Editing a minibinder against a Phocaeicola sartorii glycoside hydrolase

The target is a glycoside hydrolase family protein from Phocaeicola sartorii.

Target sequence: MELPPFERAVLIIKHYETLHRPEHWPTIGYGHVVQPGESYRKGVQLTERQADALLRKDLRKFCALYRSYGADSLLLSES

Starting minibinder: SEAARREMLAMIRALLPLYREVARDNPRLQRSLDMLEDYERRGERGEFSDDEIETVIIVVIHVPVEAVRLLPIVEARRRAAQ

Backbone model:
């Protein structure tokens, strides 16, 4: 059967974000903007495996927020 | 479903002005902006199946977080460049 929507979304995001390089700081991996309190350091280069795991962690968190609050709440929370 | 399509479109429409602002000085984000504009057009035309709508929502959720987190940085750079 075809890939689940989550897995298809991961592939789409990887296509459009491409693996970020150190000069893209504070954005690392596949579009992850480093937040205060995270242990990442300027200059880090995530491997593909690390970036994939981070992307999936972020997406699971965002999907849970979306299901709990809806799109408008997610946008308000982030702004 | 119609409700899902409408919600997807509302989300994309809320993001486009913000993302245009963030992408203006950041060519790396232009591909993501082009993707959002394409999703808006296709969503308005009803070109997504229900499975595709779920996929688009998940992709679009990732985009708002990136754009919102980058906007203060872009604004600070513009102020510093004046």

Every structure and binding outcome here comes from prediction, with nothing measured in a laboratory.

The first variant applies D51W + V68H to the starting design. Binder D51 forms a salt bridge with target R8, while binder V68, also in helix 3, has no steady contact with the target. Predicted binding is reduced, and the variant cannot be placed on the target with confidence. Trading a charge pair for a bulky neutral ring may be the cause, but the histidine could contribute too. The starting design remains the current lead.

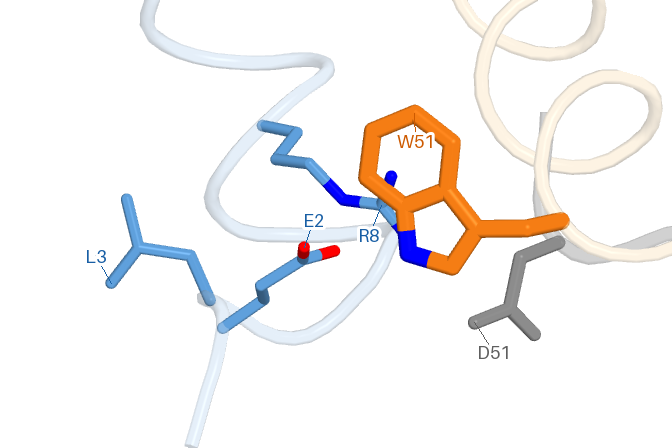
D51W near target E2, L3 and R8, overlaid on the earlier pose, with the old side chain gray, the new one orange and target residues blue. Here and below, any dashes link polar atoms that lie close in one sampled model; the discussion ignores those that don't recur across predictions.

D34A removes an acidic side chain in binder helix 2 that makes no lasting contact with the target. Predicted binding is improved, and this variant becomes the current lead. The alanine stays clear of the target too, and binder H62 loses its packing against target G31, so the contacts do not explain the gain. Alanine favors a helix more than aspartate does, which may steady the binder's fold.

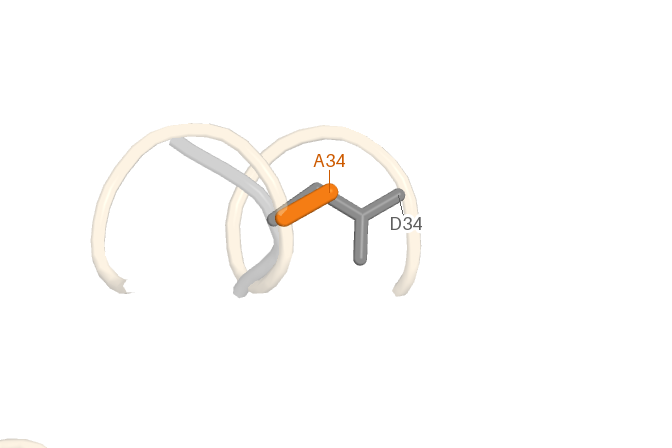
D34A, with no target residue near enough to be drawn.

T55M alters a helix 3 threonine that rests against target P5, R8 and A9. Predicted binding is much weaker, and no reliable pose emerges. Threonine is short, and the likely problem is that a long methionine has no room where the binder lies so close to the target's helix. The edit is dropped.

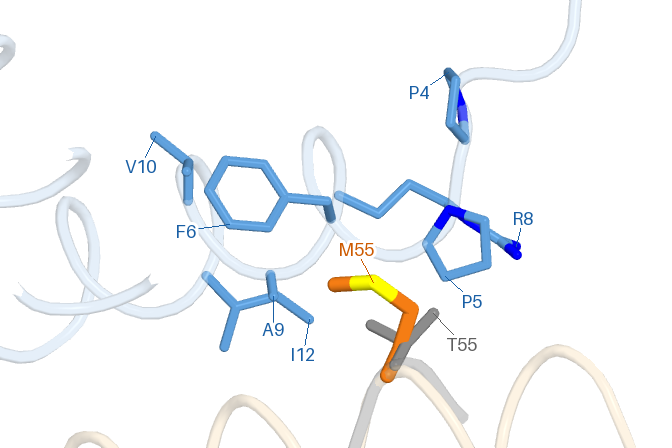
T55M overlaid on the earlier pose, among target residues including P5, R8, A9 and I12.

R77F replaces an arginine late in binder helix 3 that only grazes target W25 and P26. The edit is predicted to diminish binding and is not kept. The pose shifts, bringing the phenylalanine against target Y66 and binder R78 against target Y69, while binder R69 leaves target V33, Q35 and K61. The new packing apparently does not make up for the arrangement it displaces.

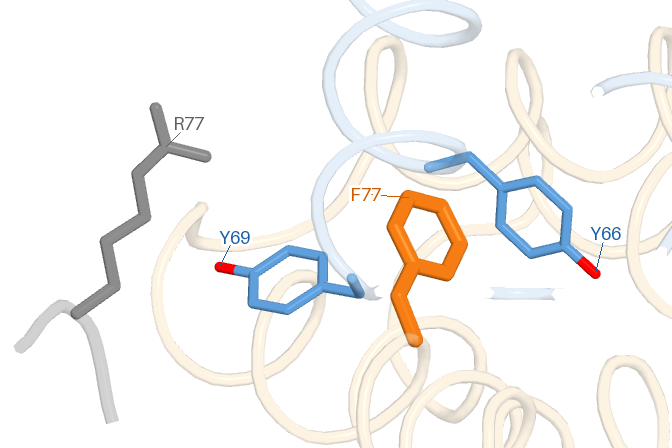
R77F near target Y66 and Y69, with the old binder overlaid on the new pose.

H62L changes a helix 3 histidine that packs against target I13, E17 and L59 and hydrogen bonds to the backbone of target Y30. Predicted binding is sharply reduced, with no trustworthy placement of the binder. Leucine suits greasy neighbors in principle, but its branched shape may fill this pocket less well than a flat ring. The current lead keeps its histidine.

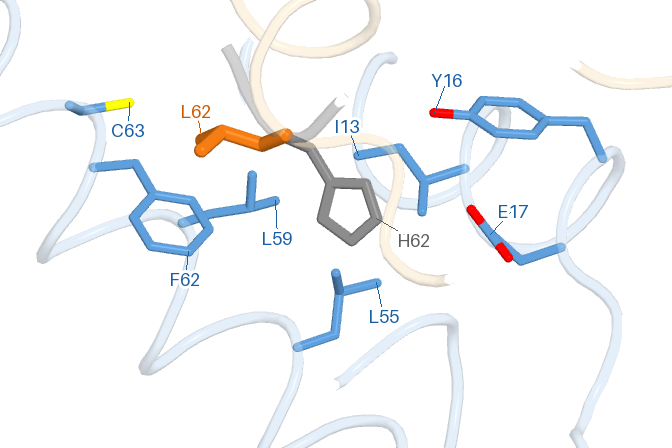
H62L overlaid on the earlier pose, among target residues including I13, E17, L55, L59 and F62.

R28Y + R69L exchanges two binder arginines. R28, in helix 2, hydrogen bonds to target T18, H20 and the backbone of E17, and lies against H20 and H24. Binder R69, in helix 3, packs against target V33 and Q35 and forms a salt bridge with E78, though it also sits near the like charge of K61. Predicted binding is far weaker, and the pose is uncertain. Neither replacement can reproduce arginine's polar interactions, which plausibly matters, but the loss cannot be assigned to either edit alone. Both are discarded.

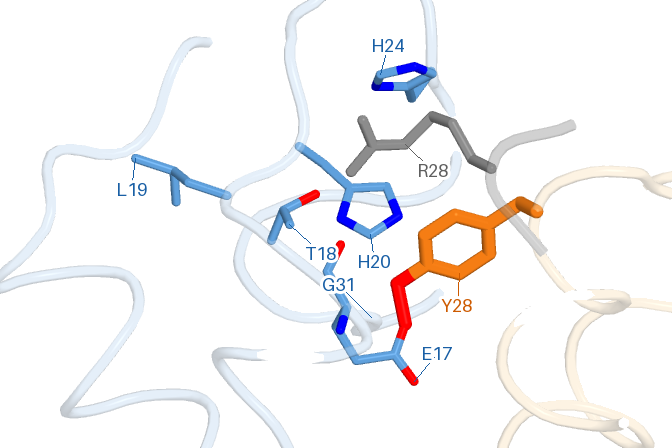
R28Y near target E17, T18, H20 and H24.

R77Q puts a neutral polar side chain in place of the binder arginine that brushes target W25 and P26. Predicted binding is weaker, so the current lead stands. The glutamine finds no steady partner on the target. The arginine's contact is so light, however, that its loss is not a convincing explanation.

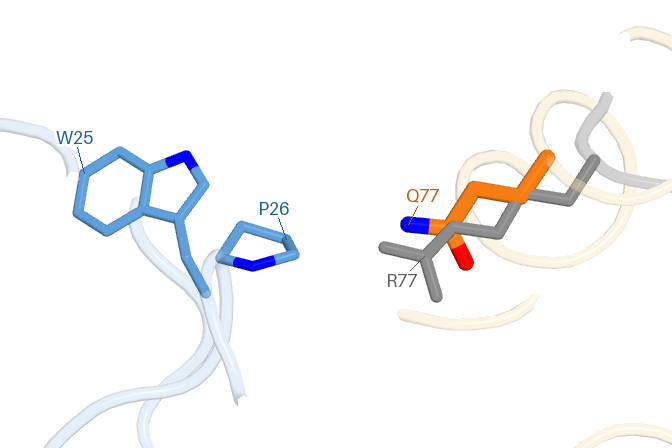
R77Q beside target W25 and P26.

Y39H edits a tyrosine in binder helix 2 that makes only glancing contact with target I12. The change is predicted to diminish binding greatly, and it leaves no dependable model of the complex. So small a contact hardly accounts for this. One possibility is that the position supports the binder's own hydrophobic packing, which the more polar histidine would serve poorly. The tyrosine stays.

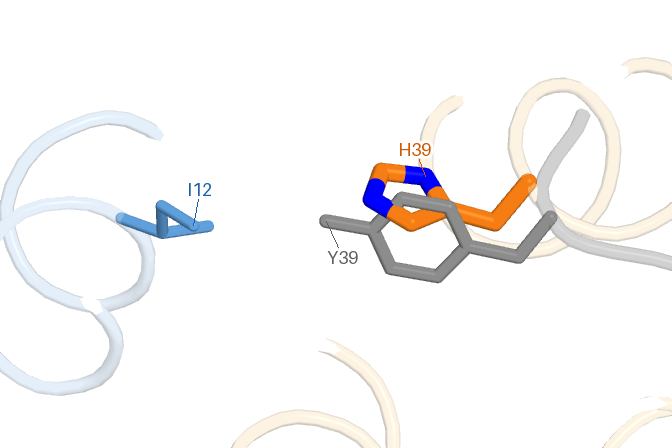
Y39H beside target I12.

V59A + V65R changes two valines in binder helix 3. V59 nestles against target A9, I12 and I13, and V65 against target F62. Predicted binding is greatly reduced, and the binder has no convincing pose. Alanine could leave a gap in the hydrophobic contact, and arginine could force a large charged group against an aromatic surface. Either or both may be responsible, and neither is carried forward.

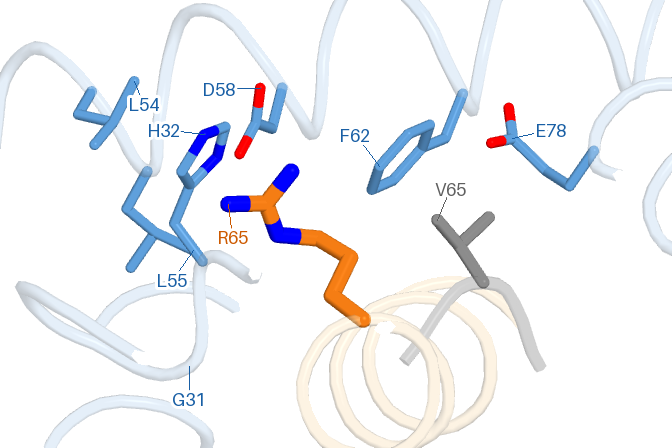
V65R overlaid on the earlier pose, near target residues including G31, L55, D58 and F62.

E66K reverses the charge of a helix 3 glutamate that lies close to target E17, another acidic residue. Predicted binding is stronger. The lysine forms a salt bridge with E17, so the gain probably comes from turning a repulsion into an attraction. Like charges facing each other across an interface are worth looking for, since a single edit can fix them. The current lead now carries D34A + E66K.

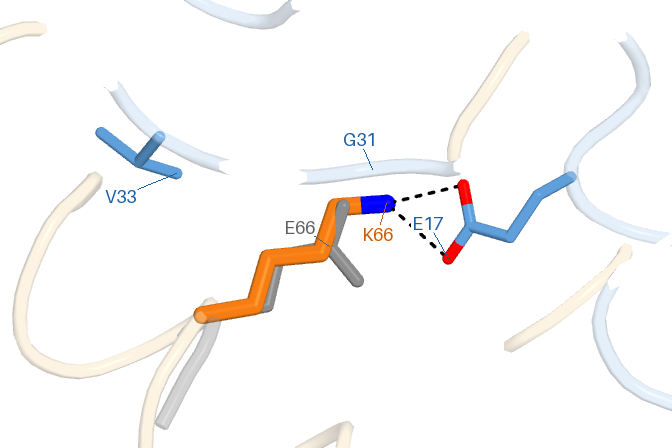
E66K near target E17, G31 and V33.

H62F + P64Q makes two edits in helix 3. In the current lead, binder H62 touches target I13, E17 and G31 and hydrogen bonds to the Y30 backbone, while binder P64 lies against target L74 and L75. Together the edits are predicted to boost binding greatly, and both join the current lead.

The new phenylalanine gives up the hydrogen bond but keeps the histidine's packing partners and also reaches target L55, L59 and F62. The glutamine holds on to target L74 alone. Nearby, binder I58 gains packing with target L59, binder K66 with target E17 and binder R69 with target F62, while binder I57 loses target Y66. A larger nonpolar ring probably fills the pocket better, which would also fit the poor showing of leucine there. Removing a proline may also let helix 3 form more regularly. No variant tests either edit alone, so the credit belongs to the pair.

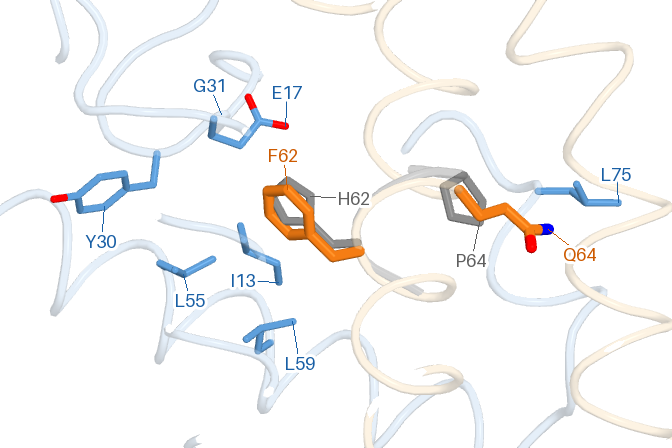
H62F + P64Q with target I13, E17, Y30, G31, L55, L59 and L75.

E7M + R69H involves binder helices 1 and 3. Binder E7 packs against target Y66 and hydrogen bonds to it, and binder R69 touches target V33, Q35 and F62 while lying near the positive K61. Predicted binding is essentially unchanged. The methionine only skims Y66, whereas the histidine keeps V33 and Q35, adds a hydrogen bond to Q35 and no longer presents a like charge to K61. Elsewhere, binder R28, I61 and V65 lose contacts with target T18, C63 and L74, respectively. Gains and losses may cancel, or all may be minor. The current lead is retained.

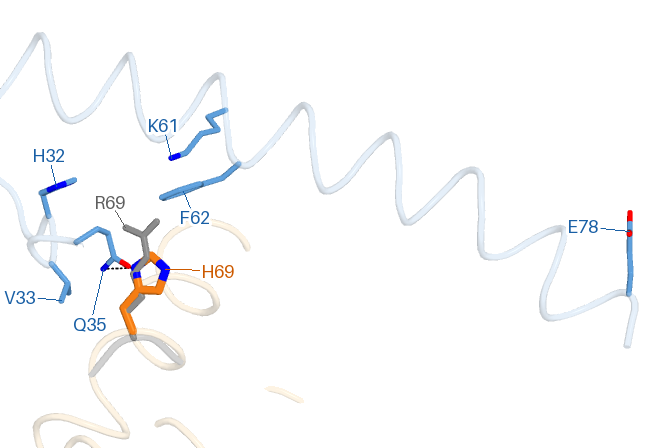
R69H near target residues including V33, Q35, K61 and F62.

R77I replaces a binder arginine that, in the current lead, hydrogen bonds to the backbone of target W25. Predicted binding holds about steady, and the edit is not adopted. The isoleucine makes no lasting target contact, which suggests that this hydrogen bond adds little. Phenylalanine and glutamine fare worse here, but on an earlier lead, so the difference may reflect the surrounding design as much as the side chain.

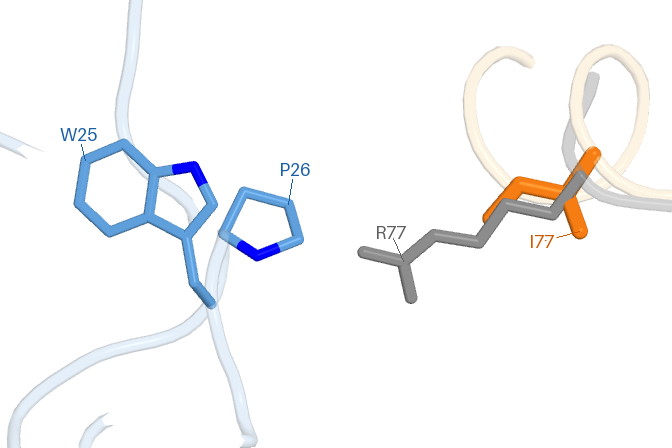
R77I beside target W25 and P26.

E7Y swaps in an aromatic ring for the helix 1 glutamate that packs against and hydrogen bonds to target Y66. Predicted binding is about the same. The tyrosine makes only faint contact with Y66, while binder R28 loses its hydrogen bond to target T18 and binder I61 loses target C63 and L74. As with the variant carrying methionine here, the glutamate's hydrogen bond appears dispensable. The current lead does not change.

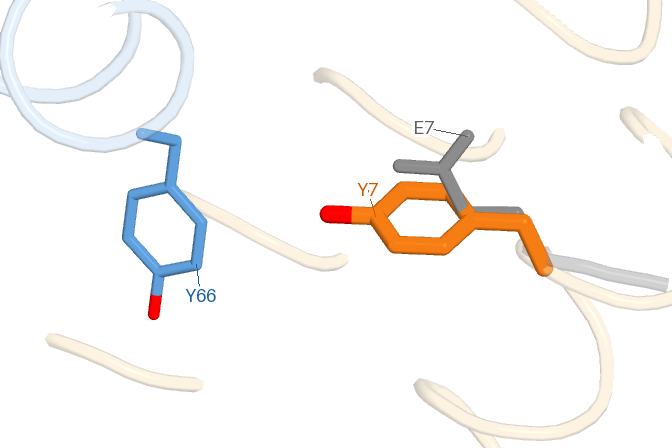
E7Y beside target Y66.

E54V removes the charge from a helix 3 residue that leans on target P5. The edit leaves predicted binding effectively unchanged and is set aside. Valine touches the same proline, binder I57 regains target Y66, and binder I61 loses target C63. The contact with P5 probably needs only some nonpolar surface, which either side chain can supply.

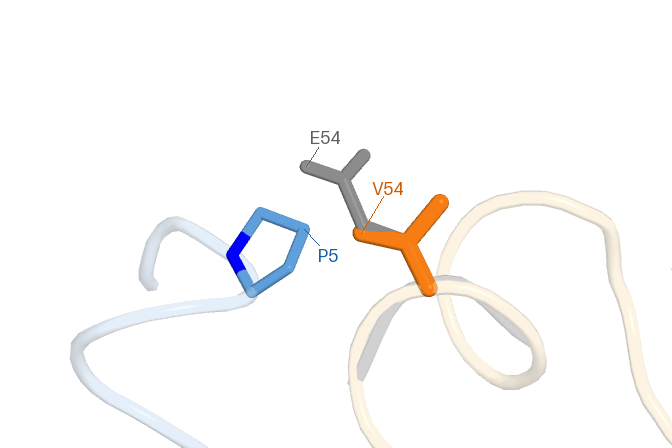
E54V beside target P5.

M35F changes a methionine in binder helix 2 that lies against target Y16. Predicted binding is neither clearly stronger nor weaker, so the methionine stays. The phenylalanine touches both H15 and Y16 of the target, and binder S32 and V59 also come into contact with Y16. Methionine may already provide most of what this patch can offer, and a wider set of contacts need not mean stronger predicted binding.

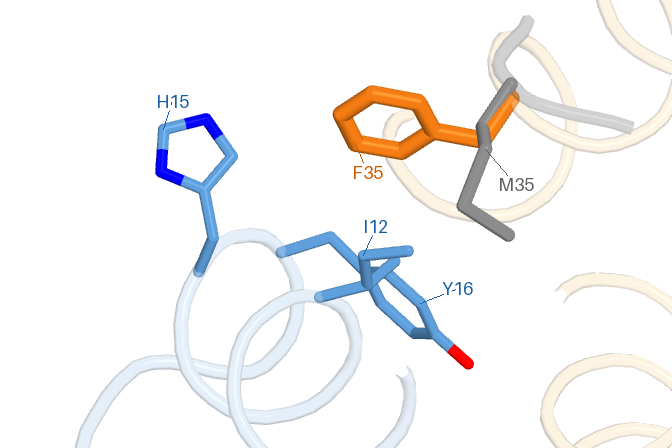
M35F near target I12, H15 and Y16.

E52F replaces a helix 3 glutamate that just reaches target R8. There is no appreciable change in predicted binding, and the current lead is kept. The ring settles against target R8 and I12. That packing may be too exposed to add much, or it may merely replace a loose attraction between glutamate and arginine.

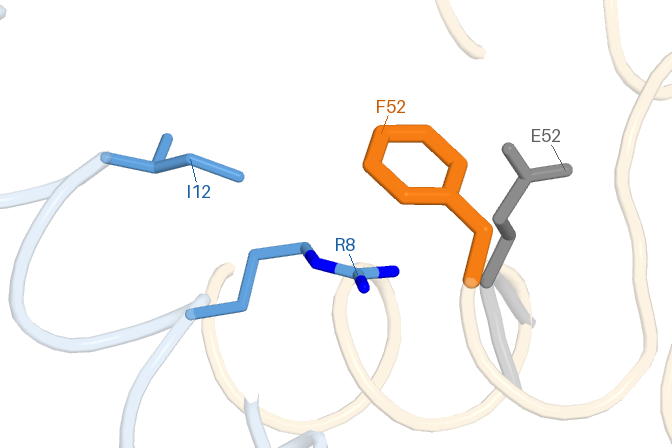
E52F beside target R8 and I12.

Y39L substitutes leucine for the helix 2 tyrosine that lightly touches target I12. Predicted binding is much as before, and the edit is not taken up. The leucine has no steady target contact, binder R31 loses target Y16, and binder I61 loses target C63. Tolerance of leucine but not histidine fits a need for hydrophobic packing within the binder, although the two edits are made on different leads.

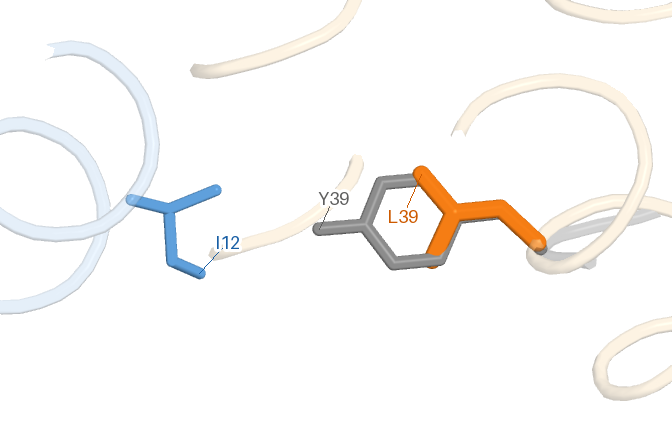
Y39L near target I12.

The best design overall carries D34A + H62F + P64Q + E66K. Its predicted binding is far stronger than that of the starting design, and its interface is modelled with confidence.

Final minibinder: SEAARREMLAMIRALLPLYREVARDNPRLQRSLAMLEDYERRGERGEFSDDEIETVIIVVIFVQVKAVRLLPIVEARRRAAQ

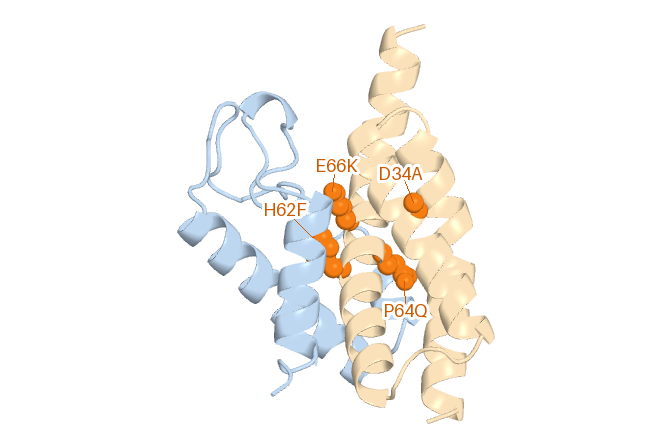
The final complex, with the target pale blue, the binder pale orange and the side chains that differ from the start shown as orange spheres.

For this target, the predictions favor a binder whose helix 3 presents a closely fitted, mostly hydrophobic face. Binder T55, I58 and V59 cover the target helix bearing P5, A9, I12 and I13, and binder I61 and V65 meet target F62 and L74. Position 55 appears to need a compact side chain. Position 62 favors a ring in the pocket lined by target I13, L55, L59 and F62, and the best result pairs phenylalanine there with glutamine in place of proline at 64. Around this core, the predictions favor lysine at 66 opposite target E17 and alanine at 34, away from the interface. The best design also keeps binder R28, which hydrogen bonds to target E17, T18 and H20, though its contribution is never isolated.

The predictions argue against methionine at binder position 55, leucine at 62, histidine at 39 and an acidic residue facing target E17. The pairs D51W + V68H, R28Y + R69L and V59A + V65R are also disfavored, and position 77 gains nothing from any replacement tried. Hydrophobic substitutions at binder positions 7, 35, 52 and 54 are tolerated, but bring no predicted benefit.